An antibody Fv against ketosteroid isomerase

The target is a bacterial protein identified as a ketosteroid isomerase. The site considered here combines an exposed helical surface, rich in charged and polar side chains, with neighbouring strands that carry nonpolar and aromatic ones.

Target sequence: MKENNKIILQKANEAISKGNYEEFLQYCTNDTKWIFVGDQILNGKEAVRKWMSNEYIQPPQNEVKNLIAENDYLTAIGQIAVMNENKESIKYSYCDVWRFRDGKMAELTAFVIEYKDLKDRK

Starting antibody, heavy and light variable domains: VH: EVQLVQSGAEVKKPGESLKISCKGSGYTFTDHLIGWVRQMPGKGLEWMGDILLKHDVIYYSEKFKVQVTISADKSISTAYLQWSSLKASDTAMYYCARDMGEGNEVFEYWGQGTLVTVSS VL: DIVMTQTPLSLSVTPGQPASISCRSSQSVEGVYNPNRLHWYLQKPGQSPQLLIYEASNRYEGVPDRFSGSGSGTDFTLKISRVEAEDVGVYYCMQSKQDPITFGQGTKVEIK

Predicted structure:
Amino acid sequence: MKENNKIILQKANEAISKGNYEEFLQYCTNDTKWIFVGDQILNGKEAVRKWMSNEYIQPPQNEVKNLIAENDYLTAIGQIAVMNENKESIKYSYCDVWRFRDGKMAELTAFVIEYKDLKDRK
Amino acid sequence: EVQLVQSGAEVKKPGESLKISCKGSGYTFTDHLIGWVRQMPGKGLEWMGDILLKHDVIYYSEKFKVQVTISADKSISTAYLQWSSLKASDTAMYYCARDMGEGNEVFEYWGQGTLVTVSS
Amino acid sequence: DIVMTQTPLSLSVTPGQPASISCRSSQSVEGVYNPNRLHWYLQKPGQSPQLLIYEASNRYEGVPDRFSGSGSGTDFTLKISRVEAEDVGVYYCMQSKQDPITFGQGTKVEIK
Repeated sequence: MKENNKIILQKANEAISKGNYEEFLQYCTNDTKWIFVGDQILNGKEAVRKWMSNEYIQPPQNEVKNLIAENDYLTAIGQIAVMNENKESIKYSYCDVWRFRDGKMAELTAFVIEYKDLKDRK
Repeated sequence: EVQLVQSGAEVKKPGESLKISCKGSGYTFTDHLIGWVRQMPGKGLEWMGDILLKHDVIYYSEKFKVQVTISADKSISTAYLQWSSLKASDTAMYYCARDMGEGNEVFEYWGQGTLVTVSS
Repeated sequence: DIVMTQTPLSLSVTPGQPASISCRSSQSVEGVYNPNRLHWYLQKPGQSPQLLIYEASNRYEGVPDRFSGSGSGTDFTLKISRVEAEDVGVYYCMQSKQDPITFGQGTKVEIK
């Protein structure tokens, strides 16, 4: 079960990296719920589709660092680089807590923090 | 040349149905999102909803969700806004607008507007 | 819903003088990855709205360089460095961060 969910997330991430967002959505439940902590909640595939079209100017570059599975939950920790309109690649650190239902991604709780050199903040 | 041409002004009575149109030309219709925006006399702009034509997905403002129907006919590159039963409070100018593409919801091109007057 | 509040609601400007319009949102309109889902439109008298500035600071093609946008998060500003007669109309900010898409109340700019 937890090994299967890791494979599903890997395939879903590959779809996003190629810009195949409709393929990614096939790995989600119809009632998938995405919680971006401190930002907004997306209810259902249609809300997720609209969000991805607004946020991804081009396919993001994702590097998963750790996967931690327990029961129906899969936590992915990694880095993602997303191009902004000025053609700058901005790097973020993330912690994505996925809940699976019947082999599909039913809920995301996402913590996304822009990478910054902490010494430069002062 | 990208154009959005809306149907002409309408004078209606309360309780009547109405379907207004927005025809797009000069671009690939299904590559874009069409939004509907209401402007009541002397008032500001209100988003009513969108149709994302590539996937046939319709997004409604909760305020308008049960009052109007958004639809499209891709074969003639036309989007529609429809009421089953008009009220006097529906008197307004209605604009359609096309996004910049990819569902970005930045309204780049606007139709000329359709004035709907509902009075007894 | 994200409430967009514009100030001032009305502005009377001597030709050639600068103008500044503020737009404040009730919550951040920054996307997770793509910042500043905030856009500016001008509606000239008797016309449809037209796009001026998208994503806070990007001037739309054909818009004169006397128009500029700035800001982030919840606070945004549209500036006109030298107001001309053709700039008369109502200016609206709009957020596209989340549904429902919402506009500010509008700022009417007139020539004094």

All structures, and the effect of every mutation on binding, are inferred from computer predictions rather than measured. Antibody residues carry the prefix H: or L: for the heavy or light chain and are numbered sequentially along each chain. Residues without a prefix belong to the target.

In the starting complex, the heavy chain lies against the helical stretch that bears Glu46, Arg49, Lys50 and Asn54, while the light chain's CDR-L1 loop reaches toward the strand residues Phe36, Val82, Tyr92 and Val112. This antibody is the initial baseline. Each design is made from the current baseline and compared with it.

With H:E105I in CDR-H3, the antibody is expected to be a stronger binder. The glutamate forms a salt bridge with Lys50 and a hydrogen bond to Asn54. Isoleucine gives up the salt bridge but rests against both residues and bonds to Asn54 through its backbone. Elsewhere, H:Leu52 meets Arg49, and the backbones of H:Gly103 and L:Ser96 gain hydrogen bonds to Ser53 and Asn54, respectively. Lys50 already has two other acidic partners, H:Asp50 and L:Asp99, so a third may be worth less than a nonpolar side chain fitted against the helix. This design becomes the baseline.

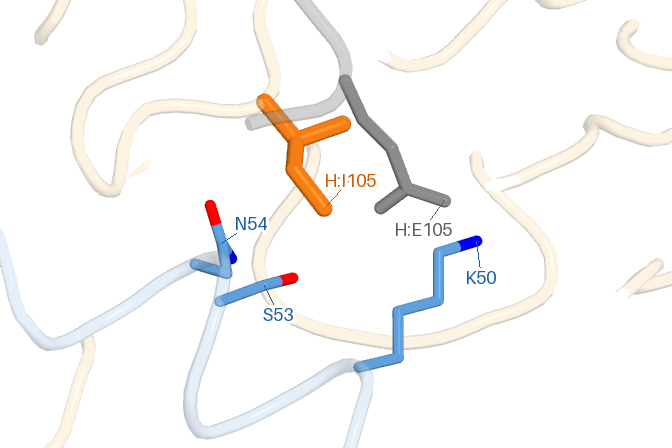
H:E105I is shown with the old side chain in gray, the new one in orange, and target residues Lys50, Ser53 and Asn54 in blue. Dashes in these pictures mark polar contacts in a single prediction; the text follows the consensus of the predictions, so the two can differ.

Adding L:R37H in CDR-L1 is expected to give a stronger binder. Arginine lies against Asn54 and donates a hydrogen bond to its backbone. Histidine stays in contact with Asn54 but bonds to Glu55 instead. Its compact ring may place a polar group at this end of the helix with less loss of freedom than the long, flexible arginine. The mutation is carried forward.

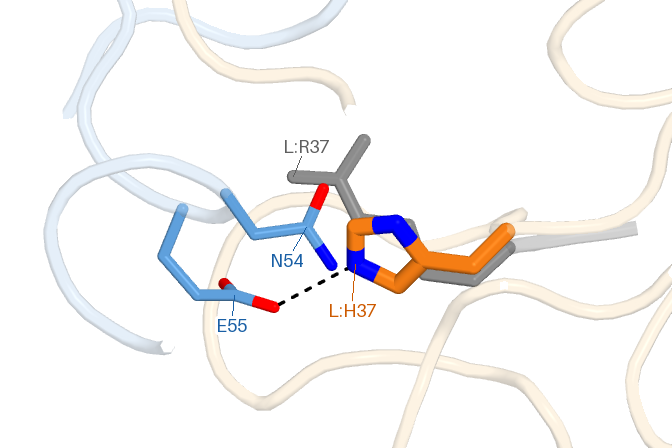
L:R37H is shown beside target residues Asn54 and Glu55.

The design carrying H:N104R in CDR-H3 is expected to be a weaker binder. Both asparagine and arginine only graze Ser53 and Asn54, so the added length and charge find no partner. On the other chain, the backbone of L:Asn34 loses its hydrogen bond to Glu55. The cost may therefore be indirect, since the local contacts do not explain it. The baseline keeps asparagine.

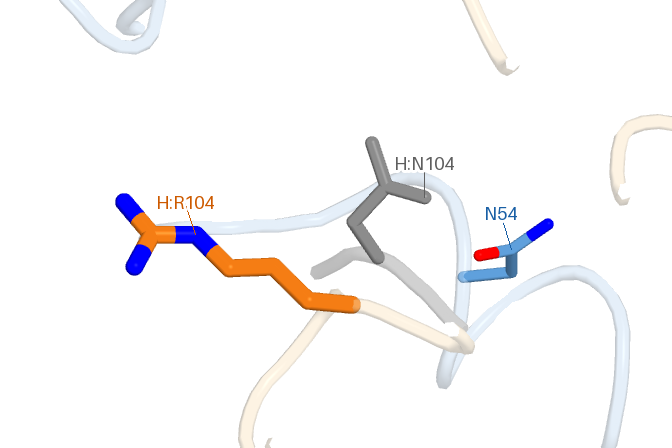
H:N104R is shown near target residue Asn54.

H:Y59N, in CDR-H2, is expected to make the antibody a far weaker binder. The tyrosine lies against Glu46 and Lys50 and forms a hydrogen bond to the backbone of Glu46. The mutant cannot be placed reliably on the target, so its contacts are unknown. A plausible reading is that asparagine, although able to form hydrogen bonds, lacks the reach and broad ring needed to cover two residues a helical turn apart. Tyrosine stays.

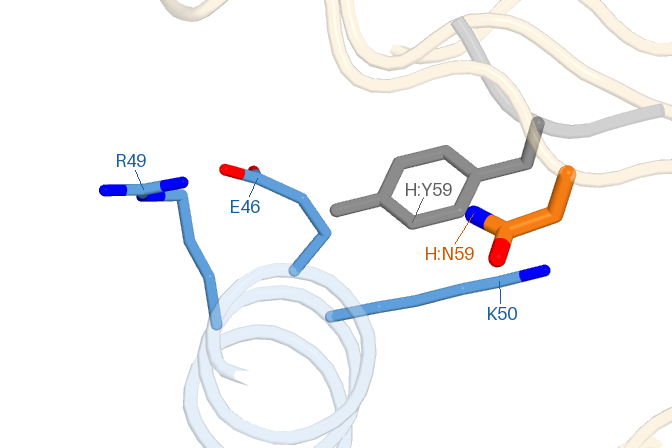
H:Y59N is shown with target residues Glu46, Arg49 and Lys50.

A weaker binder is expected from H:G103N in CDR-H3. Glycine sits at the fringe of the segment from Ser53 to Ile57. Asparagine touches Ile57 and forms a backbone-to-backbone hydrogen bond with Ser53. Meanwhile the backbone of L:Val32 gains a bond to Glu55, and L:Lys97 loses contact with Gln40. The added contacts do not account for the decline. Glycine can adopt backbone angles that strain other residues, and the loop may depend on that freedom. The mutation is set aside.

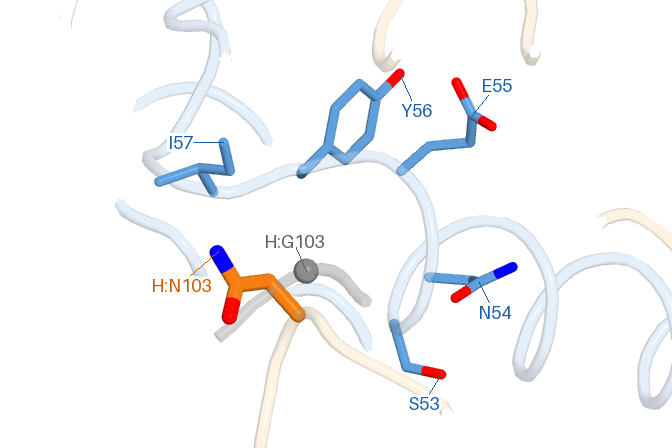
H:G103N is shown along the target segment from Ser53 to Ile57.

With L:N58M in CDR-L2, predicted binding is about the same. Asparagine is only marginally in contact with the loop residues Glu85 and Asn86, whereas the longer methionine settles against Glu85. A nonpolar side chain probably has little to gain beside a charged residue at the edge of the site. The baseline is unchanged.

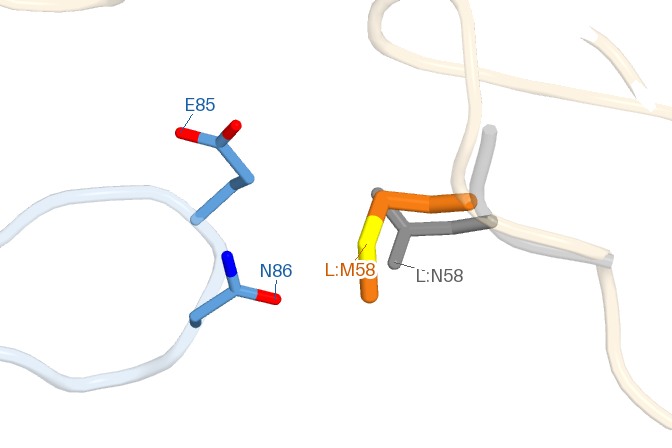
L:N58M is shown beside target residues Glu85 and Asn86.

The design with L:P35R in CDR-L1 is expected to be a far stronger binder. Proline simply rests against Glu85. Arginine reaches the end of the helix, where it forms a salt bridge with Glu55, donates hydrogen bonds to the backbones of Asn54 and Glu55, and lies against Ile57. Backbone carbonyls at the C-terminal end of a helix often lack partners, and with an acidic side chain beside them they suit a positively charged guanidinium group. That match is the likely source of the gain.

The rest of the loop adjusts. L:Asn34 gains a hydrogen bond to Tyr92, L:Val32 leaves Trp51, and L:Tyr33 loses both its contact with Tyr56 and its backbone bond to Glu55. The new interactions appear to outweigh these losses, and L:P35R joins H:E105I and L:R37H in the baseline.

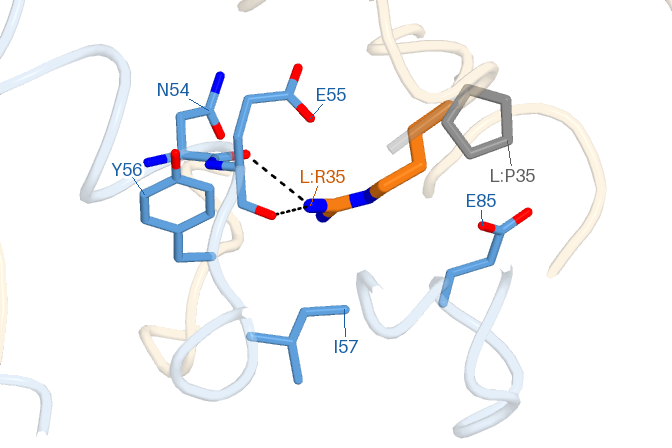
L:P35R is shown with target residues Asn54, Glu55, Tyr56, Ile57 and Glu85.

H:G103S, in CDR-H3, is expected to yield a weaker binder. Where glycine only skirts the target, serine forms a hydrogen bond to the backbone of Tyr56. Serine and asparagine thus both add contacts here and both fare worse, which supports the inference that glycine's flexibility or small size matters more than an extra bond. Glycine is retained.

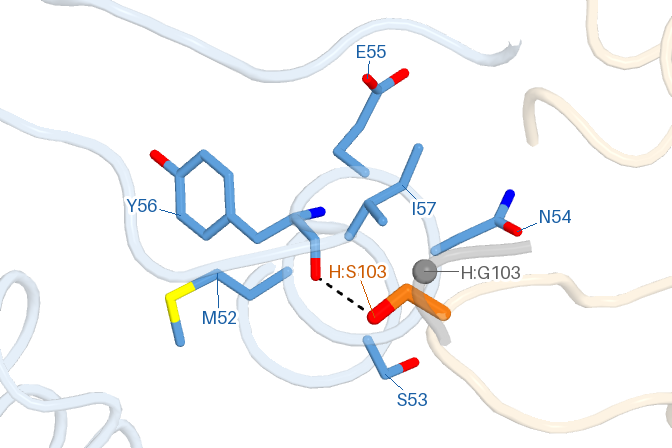
H:G103S is shown along the target segment from Met52 to Ile57.

The H:V57I design, altered in CDR-H2, is expected to bind about as well as the baseline. Valine and isoleucine both lie against Glu46 and Arg49. Each is branched and nonpolar, and the extra carbon reaches no new partner, so valine seems to supply what this surface can use. It remains in place.

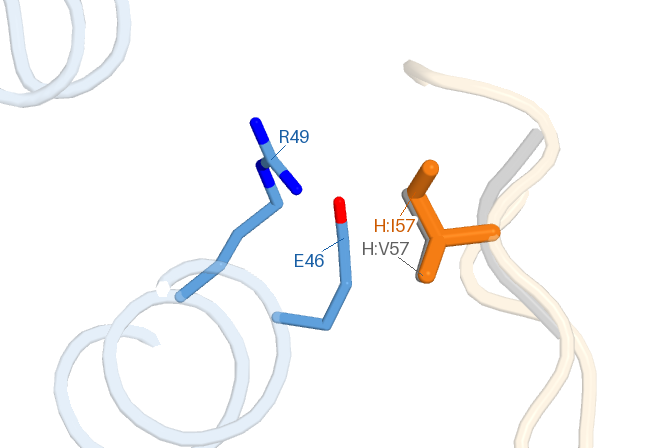
H:V57I is shown beside target residues Glu46 and Arg49.

Little change in binding is expected from H:E102K in CDR-H3. Neither glutamate nor lysine does more than brush Tyr56 and Ile57. Tolerance of a full charge reversal suggests that this side chain faces mostly solvent and has little part in recognition. The baseline keeps glutamate.

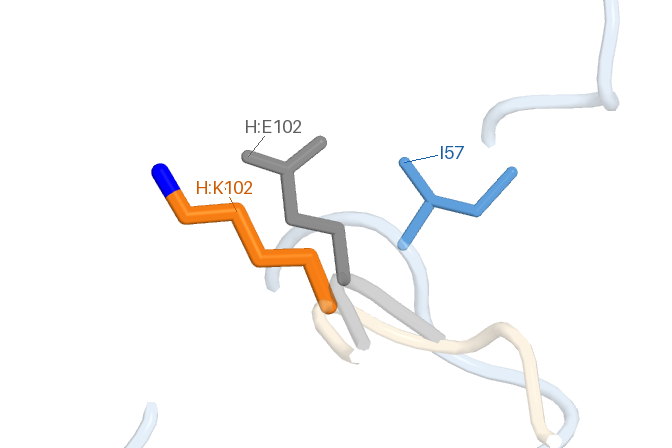
H:E102K is shown near target residue Ile57.

With H:I105P in CDR-H3, the antibody is expected to be a weaker binder. Isoleucine fits against Lys50 and Asn54 and bonds to Asn54 through its backbone. Proline scarcely reaches either residue and loses that bond, as might follow from its lack of an amide hydrogen. New contacts appear elsewhere, with the H:Glu102 backbone bonding to Ser53, L:His37 bonding to Asn54 and L:Tyr33 touching Tyr56, but they apparently do not compensate. The position seems to need reach and an ordinary backbone as well as nonpolar character. Isoleucine stays.

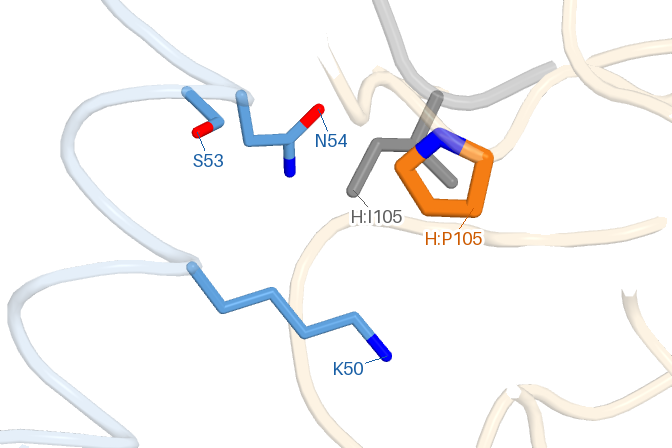
H:I105P is shown with target residues Lys50, Ser53 and Asn54.

A far weaker binder is expected from H:D50Y in CDR-H2. The aspartate forms a salt bridge with the target's Lys50. Tyrosine still touches the lysine but offers no countercharge, and its bulk may be hard to accommodate. The contrast with H:E105I suggests that the acids around one lysine are not interchangeable, although the two replacements also differ in shape. Aspartate is kept.

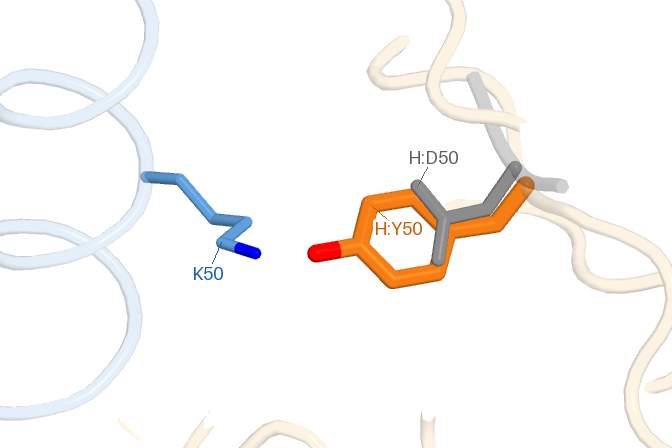
H:D50Y is shown beside target residue Lys50.

L:Y33P, in CDR-L1, is expected to produce a far weaker binder. Tyrosine nestles among Trp51, Val82, Tyr92 and Val112, and its backbone forms a hydrogen bond to Tyr92. Proline still touches Val82 and Tyr92, but it loses that bond and exchanges Trp51 and Val112 for Met83, Asn84 and Ile90. Its neighbours shift too: L:Val32 leaves Phe36 and Val112 for Tyr92, the L:Asn34 backbone bonds to Tyr92, and L:Arg35 meets Asn84. The aromatic ring probably anchors the loop in this hydrophobic patch in a way that the small, rigid proline cannot. The baseline retains tyrosine.

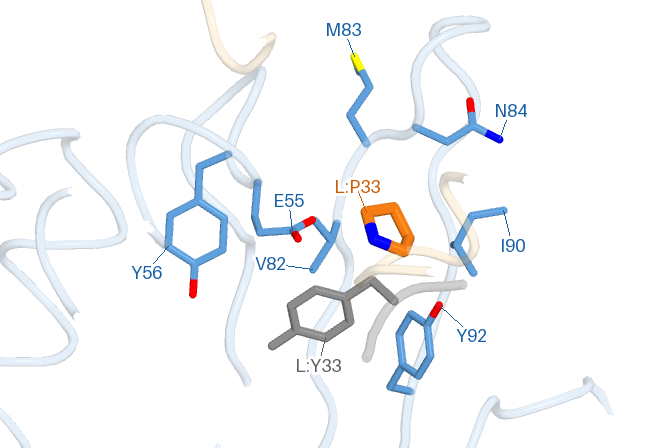
L:Y33P is shown with target residues including Val82, Met83, Asn84, Ile90 and Tyr92.

The design with L:N58L in CDR-L2 is expected to be a comparable binder. Leucine makes contact with Glu85, which asparagine hardly reaches. Methionine behaves the same way, so added nonpolar contact with this loop appears to bring little. The mutation is not carried forward.

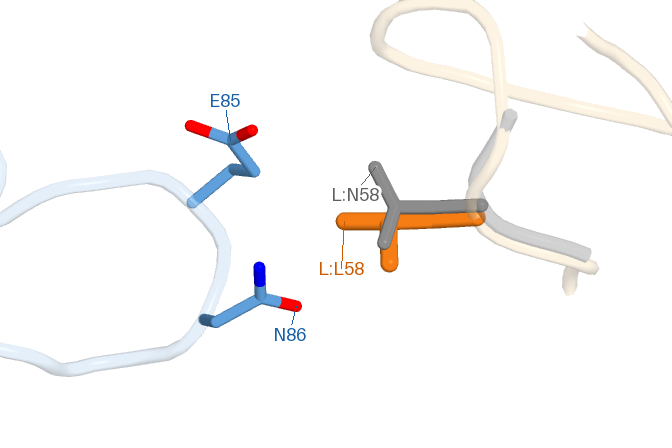
L:N58L is shown beside target residues Glu85 and Asn86.

H:H55Y, in CDR-H2, leaves predicted binding essentially unchanged. Histidine lies against Glu22 and Arg49 and forms a hydrogen bond to Glu22. Tyrosine covers the same residues without that bond, which suggests that a ring in this place is enough and the bond is dispensable. Histidine remains.

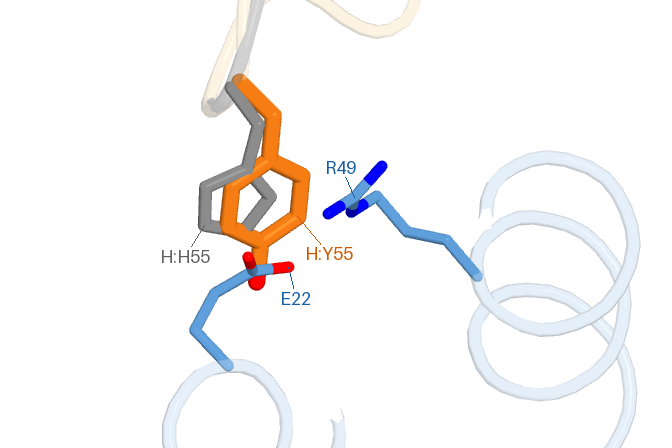
H:H55Y is shown with target residues Glu22 and Arg49.

The best design overall carries H:E105I in the heavy chain and L:P35R/R37H in the light chain. It is expected to be a far stronger binder than the starting antibody, and its interface is predicted with confidence.

Final sequence: VH: EVQLVQSGAEVKKPGESLKISCKGSGYTFTDHLIGWVRQMPGKGLEWMGDILLKHDVIYYSEKFKVQVTISADKSISTAYLQWSSLKASDTAMYYCARDMGEGNIVFEYWGQGTLVTVSS VL: DIVMTQTPLSLSVTPGQPASISCRSSQSVEGVYNRNHLHWYLQKPGQSPQLLIYEASNRYEGVPDRFSGSGSGTDFTLKISRVEAEDVGVYYCMQSKQDPITFGQGTKVEIK

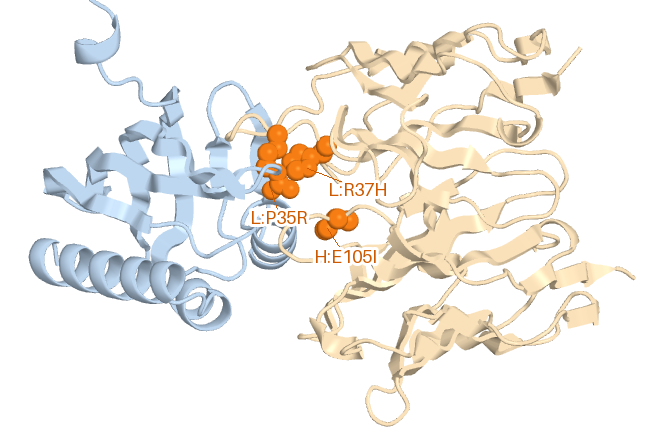
The whole final complex is shown with the target in pale blue, the antibody in pale orange, and the side chains changed by H:E105I and L:P35R/R37H as orange spheres.

Against this target, the predictions favor a binder that engages the face of the helix, its end and the adjoining strands together. On the face, they favor an acid at H:Asp50, which pairs with Lys50 alongside L:Asp99, a tyrosine at H:Tyr59 to span Glu46 and Lys50, and a branched nonpolar side chain at H:Ile105 against Lys50 and Asn54. At the end of the helix, they favor a long, positively charged hydrogen-bond donor at L:Arg35 and a compact polar ring at L:His37, both engaging Glu55. Over the strands, they favor an aromatic anchor at L:Tyr33, with L:Val32 beside it.

The predictions disfavor proline in place of L:Tyr33 or H:Ile105, a short side chain in place of H:Tyr59, a bulky neutral one in place of H:Asp50, and arginine in place of H:Asn104. They also prefer to leave H:Gly103 as glycine, even where a replacement adds a hydrogen bond. H:His55, H:Val57, H:Glu102 and L:Asn58 tolerate the substitutions examined, with no predicted gain in binding.